Interviewer: The target is a DUF3800 domain-containing protein from Actinomycetes: MGWCAYVDESEPDPRFAAGTYLLAAAVIETDELHAARAAVAALRLKGQKKLHWRDEGAPRRRRIASSIAALPMMHTIVVKVDKDASSERRRRLCMARLLPELHTAGVTDVYLESREKKQNTGDMELLNGLRRQKALTSDLRIYHVPGPNDALLWVPDVVAGAMGSQLAGEPAYLDMFATTLVVYDA

The starting design is a 69-residue minibinder: MPLRYLREDDSFEEILEQFALRIEYFRSRKDSNIERYIRYFYRAKKRALGGRSIEEVLRLAERRLEERR

Folding the sequences together gives this model.
């Protein structure tokens, strides 16, 4: 029985979290995927192509966070604070921490929102490097998916957004995930 | 100690306390997924738990719940 992870990044407001880069992974068993995807897709308002935490007001954020927190998912956030490193370097450091932790937890399939071809290739090169270092095995794989195409990719956006809100002094959203969340530093 | 998300630098004792709190929380809600959640967190924290089996970890967490009552 396999575990899947859906991953998204966030750079929270620098006024409260200068130099901070987040990767959030939402982890779920394969037999729960269909129901969870449908539940998340149903949170979308008419005319929205996807959920995006930054675009939502407080009433919507409360509804979205509480609904997602009730799903049978586990969450991992990796945090890197480095004011002097580029976003891509902080991403690489977070990914290098996240992927081995997901592998140890039993994840075999990791879904990321697709970016530009060069950036997606960079993710694959990182994975291959981790395999060569034996930090994880070939049974963990990465897939790049356009964001609107899979509602489960919206889940890590929400969880990363909730962490960003906590860093800005609004902890109520992330508190809803307390029982199912682990946080690492890169 | 209040229920909170797990952190990288949690001590063994803090992890055990947080497992106990999660068991109590999920049981009070009769959440049918409690075993899935506990296995995931056990795997994520296995190194910090000193390689103890999940059965021993659960036994220790249950003892903490009993001591809190």
């Amino acid at each position: 029985m396999g575990w899947c992870a859906y991953v998204d990044e966030s750079e929270p407001d620098p006024r409260f979290a200068a130099g901070t880069y987040l990767l959030a992974a939402a982890v779920i068993e394969t037999d729960e995927l269909h129901a969870a995807r449908a539940a998340v897709a149903a949170l979308r308002l008419k005319g929205q192509k996807k959920l995006h935490w930054r675009d939502e007001g407080a009433p919507r954020r409360r509804r979205i966070a509480s609904s997602i927190a009730a799903l049978p998912m586990m969450h991992t956030i990796v945090v890197k604070v480095d004011k002097d490193a580029s976003s891509e370097r902080r991403r690489r450091l977070c990914m290098a921490r996240l992927l081995p932790e997901l592998h140890t937890a039993g994840v075999t399939d990791v879904y990321l929102e697709s970016r530009e071809k060069k950036q997606n290739t960079g993710d694959m090169e990182l994975l291959n490097g981790l395999r060569r270092q034996k930090a994880l095995t070939s049974d963990l794989r990465i897939y790049h998916v356009p964001g609107p195409n899979d509602a489960l990719l919206w889940v890590p956006d929400v969880v990363a957004g909730a962490m960003g809100s906590q860093l800005a002094g609004e902890p109520a959203y992330l508190d809803m995930f307390a029982t199912t969340l682990v946080v690492y530093d890169a | 100690m209040p229920l909170r998300y797990l952190r990288e630098d949690d001590s063994f004792e803090e992890i055990l306390e947080q497992f106990a709190l999660r068991i109590e929380y999920f049981r009070s809600r009769k959440d049918s997924n409690i075993e899935r959640y506990i296995r995931y967190f056990y795997r994520a924290k296995k190194r910090a738990l000193g390689g103890r089996s999940i059965e021993e970890v659960l036994r220790l967490a249950e003892r903490r719940l009993e001591e809190r009552r």

How does it sit?

Designer: Every structure and binding outcome here is a computer prediction, not a measurement. The binder's N-terminal loop pairs, backbone to backbone, with the target's strand at Leu181 and Val183. Its first helix rests on the target's Thr179, and its second crosses the target's Val27, Met74 and Ala105. The baseline means the best design so far, initially this one.

Interviewer: Binder Tyr37 touches the target's Pro72 and Met74, while binder Arg43 hydrogen-bonds to the target's Ala105 backbone. Should Tyr37Lys/Arg43Tyr go into affinity maturation?

Designer: No, it is predicted to undermine binding. Lys37 keeps only Met74, and Tyr43 touches Ala105 without the bond. A charge may suit that nonpolar patch poorly, though either substitution could be responsible.

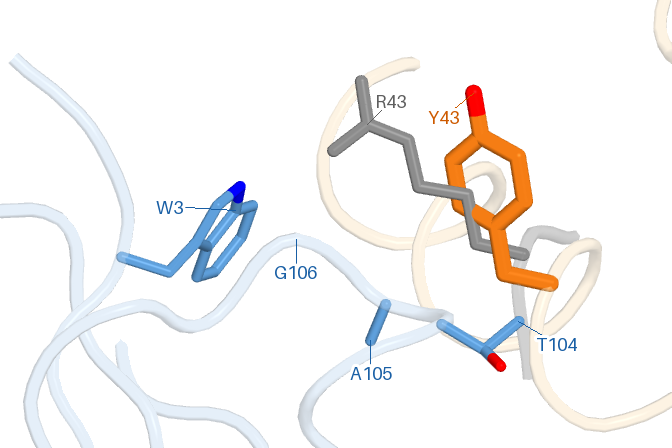
Arg43Tyr near the target's Thr104 and Ala105, with the old side chain gray, the new one orange and target residues blue. Only one of the repeated predictions is pictured each time, with dashes for its possible hydrogen bonds; the discussion ignores those that don't recur across predictions.

Interviewer: Binder Tyr40 lies on the target's Val27, Met74 and Ala105 and hydrogen-bonds to its Thr76. Binder Lys46 has no stable partner. How does Tyr40Phe/Lys46Arg fare?

Designer: Better, in the prediction, so it becomes the baseline. Phe40 keeps the packing without the hydroxyl, which may suit these mostly greasy surroundings. Arg46 could also contribute through a new hydrogen bond to the target's Thr104.

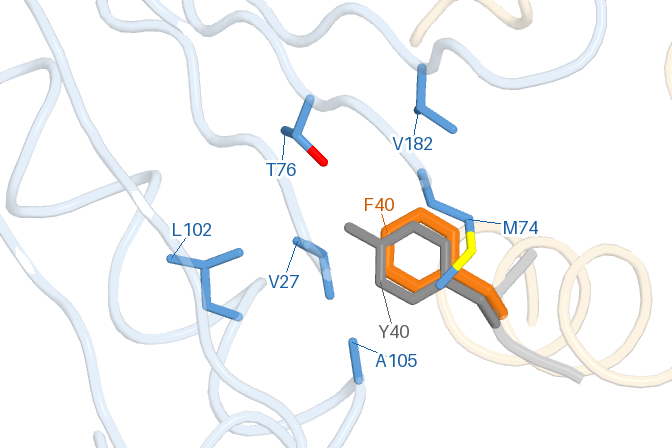
Tyr40Phe among the target's Val27, Met74, Thr76 and Ala105.

Interviewer: Binder Asn33 grazes the target's Pro72, and binder Phe41 rests on the target's Thr179, Thr180 and Val182. Does Asn33Arg/Phe41Leu improve affinity?

Designer: Yes, predicted affinity improves, and both carry forward. Arg33 settles against Pro72, while Leu41 only brushes its neighbors. Arginine's longer reach may help, and position 41 apparently needs no ring.

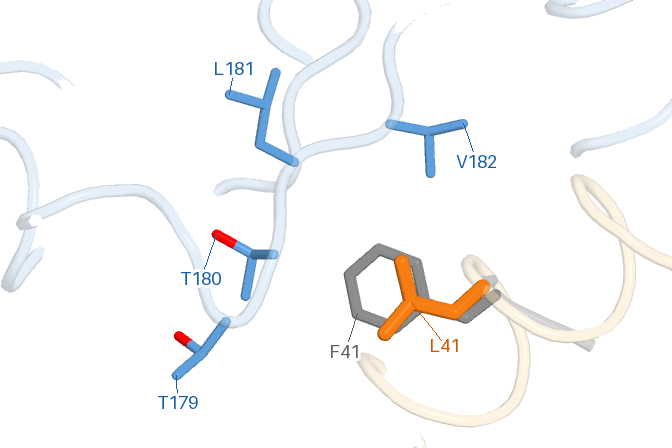
Phe41Leu beside the target's Thr179, Thr180 and Val182.

Interviewer: In the binder's loop, Tyr5 hydrogen-bonds to the target's Gln166, Leu6 pairs with the target strand, and Glu8 forms a salt bridge with the target's Arg97. Binder Arg47 forms another with the target's Glu101. Would Tyr5Phe/Leu6Ile/Glu8Gln/Arg47Tyr help or hurt?

Designer: Hurt, badly, according to the model. Ile6 preserves the pairing and Gln8 still hydrogen-bonds to Arg97, but Phe5 loses Gln166 and Tyr47 finds no partner. The combined loss of polar links may be the cost.

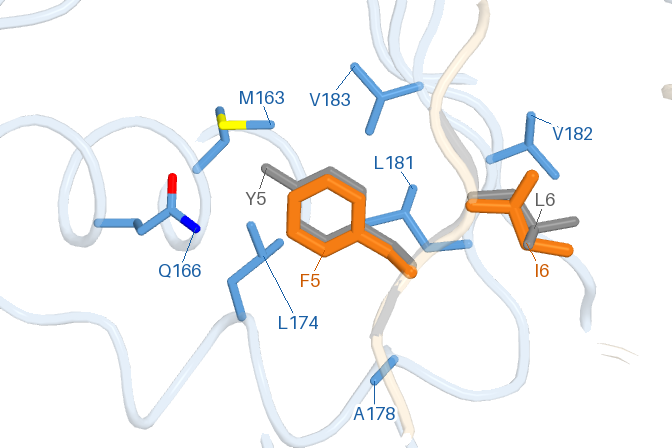
Tyr5Phe/Leu6Ile near the target's Gln166, Leu174, Leu181 and Val183.

Interviewer: Binder Ser11 makes no lasting contact, and binder Lys45 skims the target's Val182. Would Ser11Thr/Lys45Thr be an upgrade?

Designer: No, a predicted downgrade. Neither threonine engages the target, and the binder's Arg36 and Arg43 lose some packing. These small shifts offer no clear explanation.

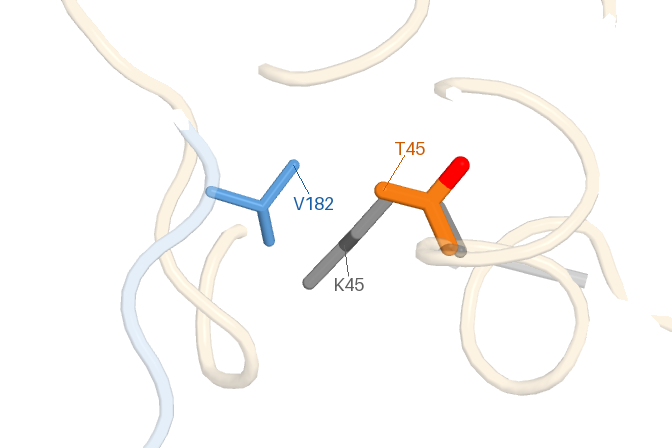
Lys45Thr near the target's Val182.

Interviewer: Binder Arg36 forms salt bridges with the target's Glu29 and Glu32, and binder Arg43 still bonds to the target's Ala105. Should Arg36Ser/Arg43Leu go into maturation?

Designer: Optional; predicted binding seems unaffected, so the baseline stays. Ser36 touches only the target's Trp3, and Leu43 packs without the bond. The binder's Arg33 and Arg39 pick up Glu32 and Ala105 respectively, perhaps compensating.

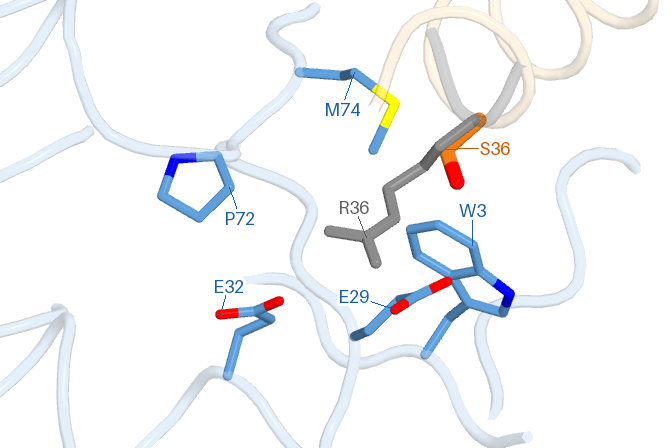
Arg36Ser near the target's Trp3, Glu29 and Glu32.

Interviewer: Binder Arg22 bonds to the target's backbone at Ala178 and Thr179, and binder Phe40 covers the target's Trp3, Val27, Met74 and Ala105. Binder Glu8 and Arg36 have their salt bridges. How does Glu8Asp/Arg22Lys/Arg36Met/Phe40Leu compare?

Designer: It is predicted to fare about equally and isn't kept. Asp8 retains its bridge, Lys22 keeps the Ala178 bond, and Leu40 holds Trp3 and Met74. Met36 gives up its bridges but packs on the target's Trp3 and Pro72. Similar chemistry seems sufficient at positions 8, 22 and 40.

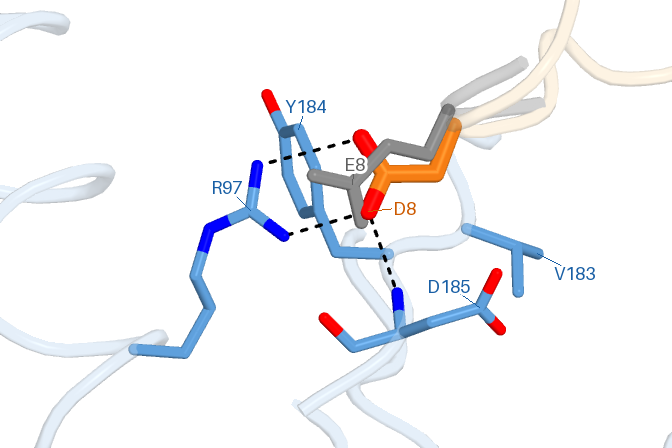
Glu8Asp beside the target's Arg97, Tyr184 and Asp185.

Interviewer: Binder Ser32 and Ile38 have no regular target contacts, Arg36 reaches the target's glutamates, and binder Ala44 meets the target's Val182 and Tyr184. Does Ser32Pro/Arg36Thr/Ile38Met/Ala44Ser improve affinity?

Designer: Yes, computed affinity rises, making this the baseline. Thr36 hydrogen-bonds to the target's Glu29, binder Arg33 takes over the target's Glu32, and Ser44 keeps alanine's contacts. Pro32 and Met38 stay clear of the target but might steady the binder. No single substitution can claim the credit.

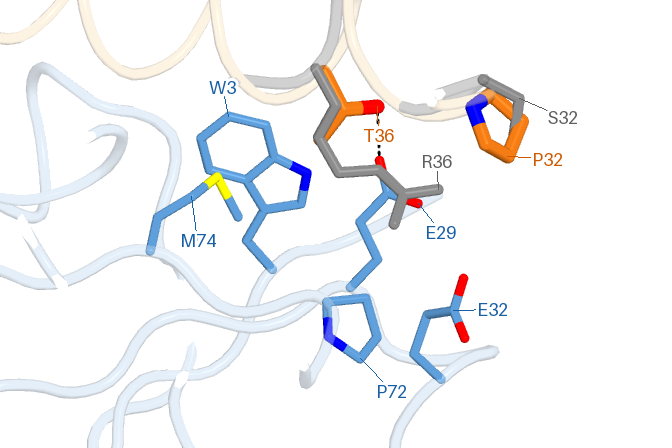
Arg36Thr and Ser32Pro with the target's Glu29, Glu32, Pro72 and Met74.

Interviewer: Binder Arg7 grazes the target's Val183, while binder Phe40 covers its hydrophobic patch. Would Arg7Phe/Phe40Ala help or hurt?

Designer: It is predicted to hurt severely. Neither new residue holds a contact, and binder Thr36 and Arg33 lose the target's glutamates. Alanine is probably too small to cover the patch.

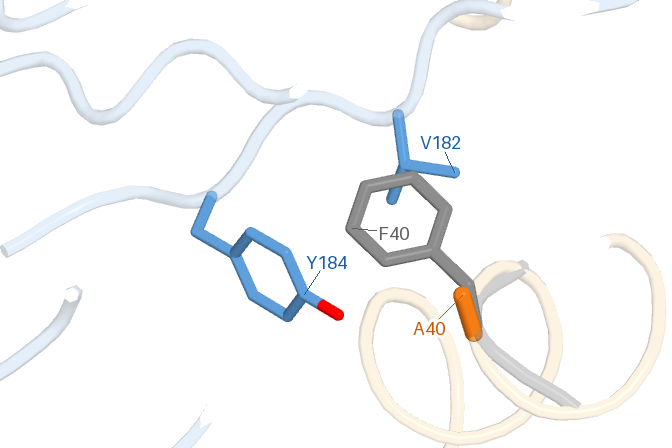
Phe40Ala with the target's Val182 and Tyr184, the old binder overlaid on the new pose.

Interviewer: Suppose Thr36Tyr/Phe40Tyr replaces the binder residues on the target's Glu29 and on that patch. An upgrade?

Designer: No, a modelled downgrade. Tyr36 trades Glu29 and Met74 for the target's Trp3. Tyr40 regains the target's Thr76, but binder Arg47 loses its salt bridge. This fits a preference for phenylalanine at 40 without isolating it.

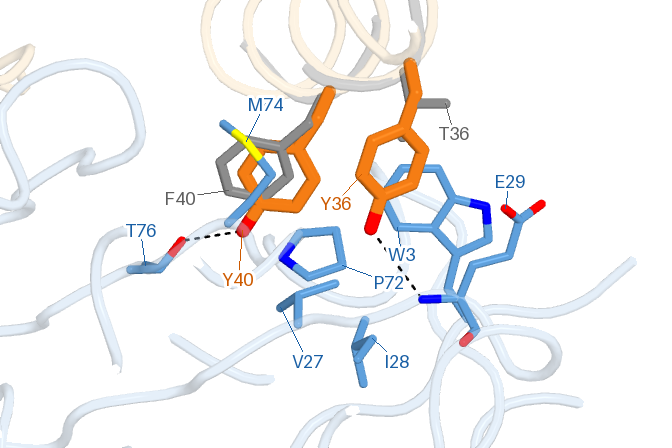
Phe40Tyr and Thr36Tyr among the target's Trp3, Glu29, Met74 and Thr76.

Interviewer: Binder Arg22 bonds to the target's backbone, and binder Ser44 sits against the target's Val182 and Tyr184. Should Arg22Phe/Ser44Tyr go into maturation?

Designer: No, predicted binding falls sharply. Phe22 cannot make those bonds. Tyr44 adds contacts with the target's Thr76 and Ala105, yet binder Thr36 loses its hold, suggesting the bulky ring displaces the helix.

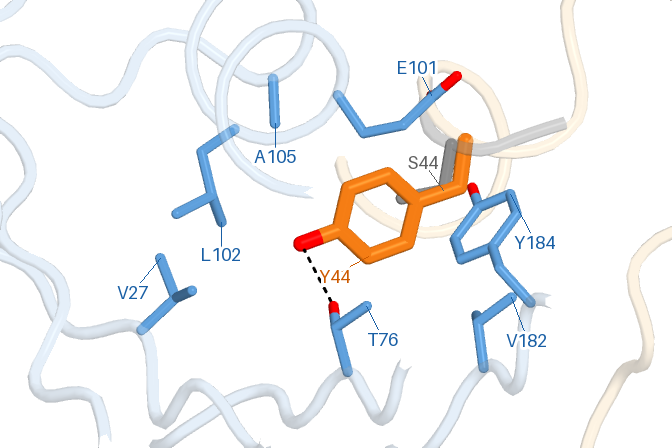
Ser44Tyr among the target's Thr76, Ala105, Val182 and Tyr184.

Interviewer: Binder Arg7 is barely engaged, and binder Glu8 pairs with the target's Arg97 close to its like-charged Asp185. How does Arg7Tyr/Glu8Gln fare?

Designer: About equally in the model, so the baseline stands. Tyr7 hydrogen-bonds to Asp185 and Gln8 to Arg97, while binder Tyr5 loses its bond to the target's Gln166. Removing both an attraction and a repulsion at position 8 may cancel out.

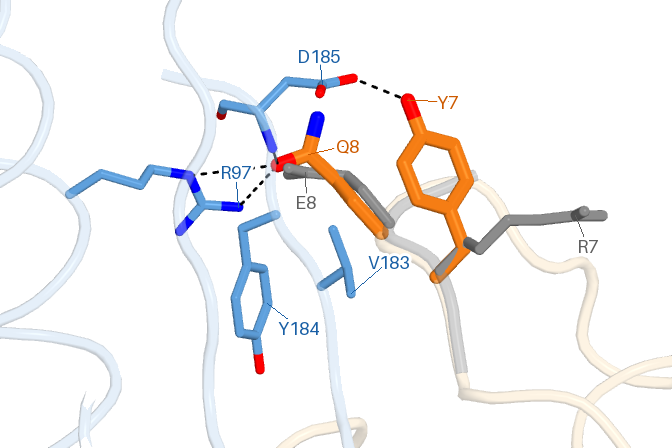
Glu8Gln and Arg7Tyr beside the target's Arg97, Val183 and Asp185.

Interviewer: Binder Phe26 rests on the target's Thr179. With that same Glu8 bridge in play, does Glu8Gln/Phe26Leu improve affinity?

Designer: No, predicted affinity is steady, and neither is adopted. Gln8 behaves as before and Leu26 still reaches Thr179. Glu8Gln therefore looks an unlikely sole cause of the earlier steep drop.

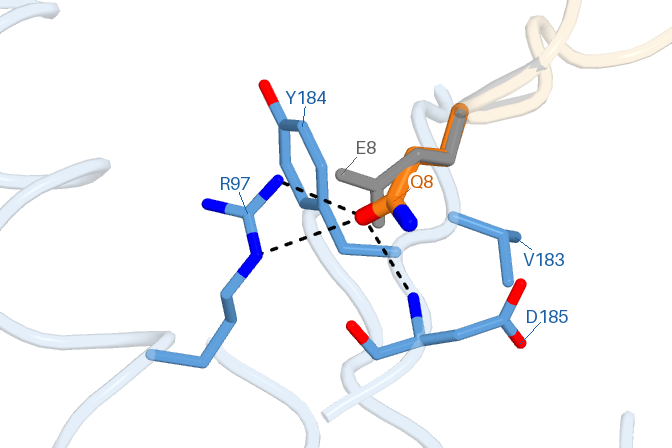
Glu8Gln near the target's Arg97, Tyr184 and Asp185.

Interviewer: Binder Phe40 lies on the hydrophobic patch, and binder Lys45 skims the target's Val182. Would Phe40Lys/Lys45Arg help or hurt?

Designer: Hurt, the prediction says. Lys40 bonds to the target's Ala105 backbone but leaves its Val27, Arg45 stays peripheral, and binder Thr36 loses its contacts. A charge on this greasy surface is the likelier problem.

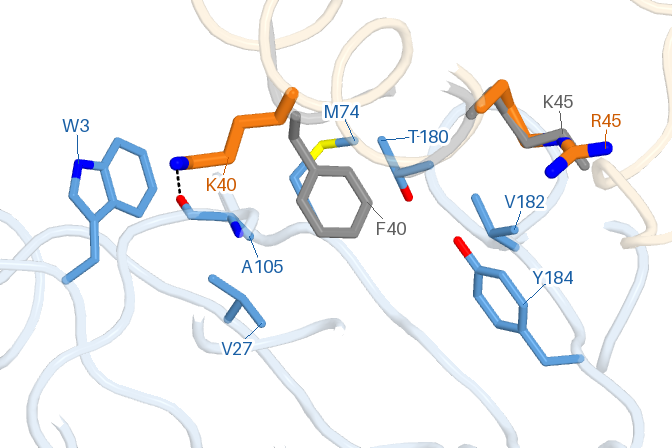
Phe40Lys/Lys45Arg with the target's Val27, Met74, Ala105 and Val182.

Interviewer: Returning to binder Arg22 on the target's backbone and binder Ser44 on the target's Val182 and Tyr184, would Arg22Phe/Ser44Val be an upgrade?

Designer: No, a predicted downgrade, though milder than with tyrosine. Phe22 again lacks the bonds, and Val44 loses the backbone bond to Tyr184. Since both designs share Phe22, their difference points to position 44, where bulk seems costly.

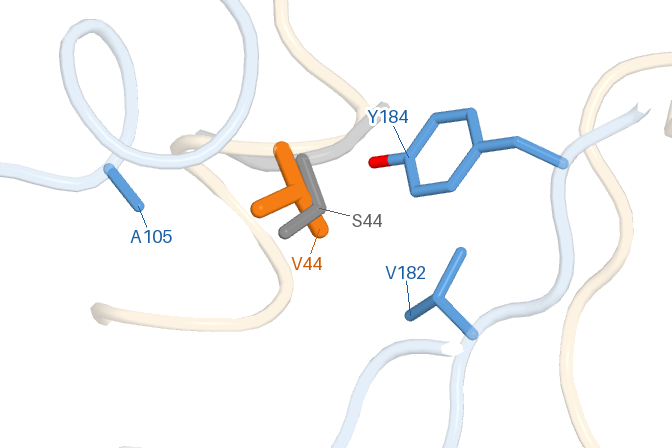
Ser44Val near the target's Ala105, Val182 and Tyr184.

Interviewer: Binder Glu8 bridges to the target's Arg97, and binder Tyr37 touches the target's Pro72, Met74 and Thr180. Should Glu8Tyr/Tyr37Val go into maturation?

Designer: Optional; computed binding is about unchanged, and the baseline remains. Tyr8 loses Arg97 but keeps the strand pairing and bonds to the target's Asp185. Val37 retains Met74 and Thr180. Backbone pairing may matter more at position 8 than charge.

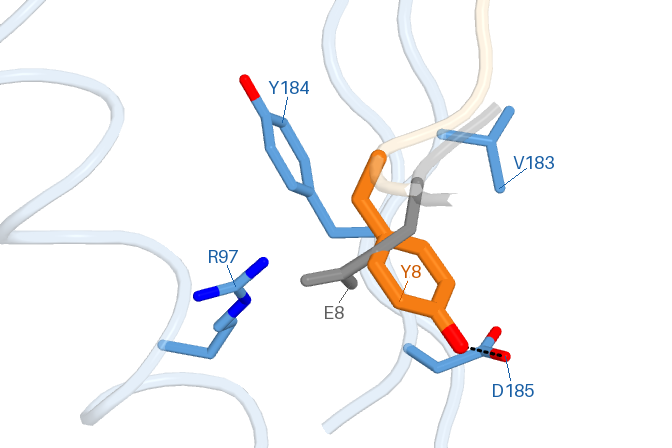
Glu8Tyr beside the target's Arg97, Tyr184 and Asp185.

Interviewer: Binder Tyr5 contacts the target's Gln166, Leu174, Leu181 and Val183. Binder Phe26 touches the target's Thr179, and binder Arg33 and Arg47 bridge to the target's Glu32 and Glu101. How does Tyr5His/Phe26Met/Arg33Pro/Arg47Tyr fare?

Designer: Far worse, by prediction. His5 loses Gln166 and Leu174, Met26 only grazes Thr179, and both bridges vanish. Both designs changing Tyr5 and Arg47 drop steeply, which implicates those positions without separating them.

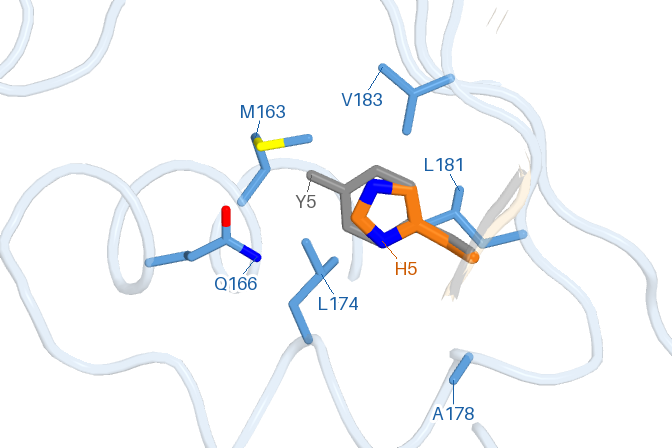
Tyr5His near the target's Gln166, Leu174, Leu181 and Val183.

Interviewer: Which design is best overall?

Designer: The one combining Ser32Pro/Asn33Arg/Arg36Thr/Ile38Met/Tyr40Phe/Phe41Leu/Ala44Ser/Lys46Arg. It is predicted to bind far better than the start, with a confidently modelled interface. Its sequence is: MPLRYLREDDSFEEILEQFALRIEYFRSRKDPRIETYMRFLYRSKRRALGGRSIEEVLRLAERRLEERR

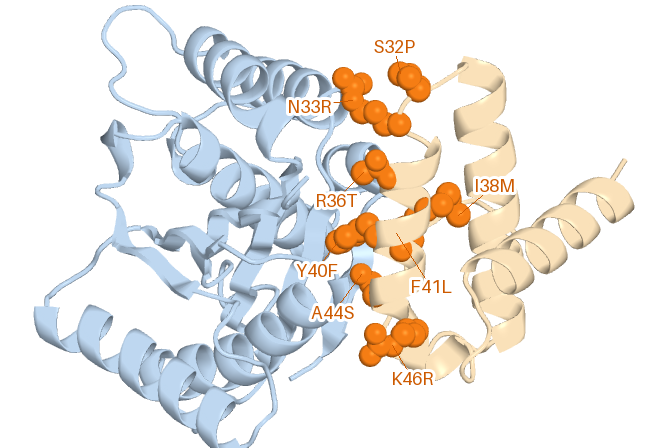
The final complex, with the target pale blue, the binder pale orange and side chains that differ from the start as orange spheres.

Interviewer: So what does this target want from a binder?

Designer: The predictions favor backbone pairing from binder positions 6 and 8 to the target's C-terminal strand, with tyrosine at 5 alongside. They favor a sizable hydrophobe at binder position 40, preferably phenylalanine, over the target's Trp3, Val27, Met74 and Ala105, and a small residue at 44. Around that core, they favor arginines at 33 and 47 facing the target's Glu32 and Glu101, and arginine or lysine at 22 for the target's backbone. Binder positions 8, 26 and 36 accept varied side chains.

Since substitutions came in groups, these remain inferences, but the predictions argue against alanine or lysine at 40, bulk at 44, and replacing Tyr5 and Arg47 together.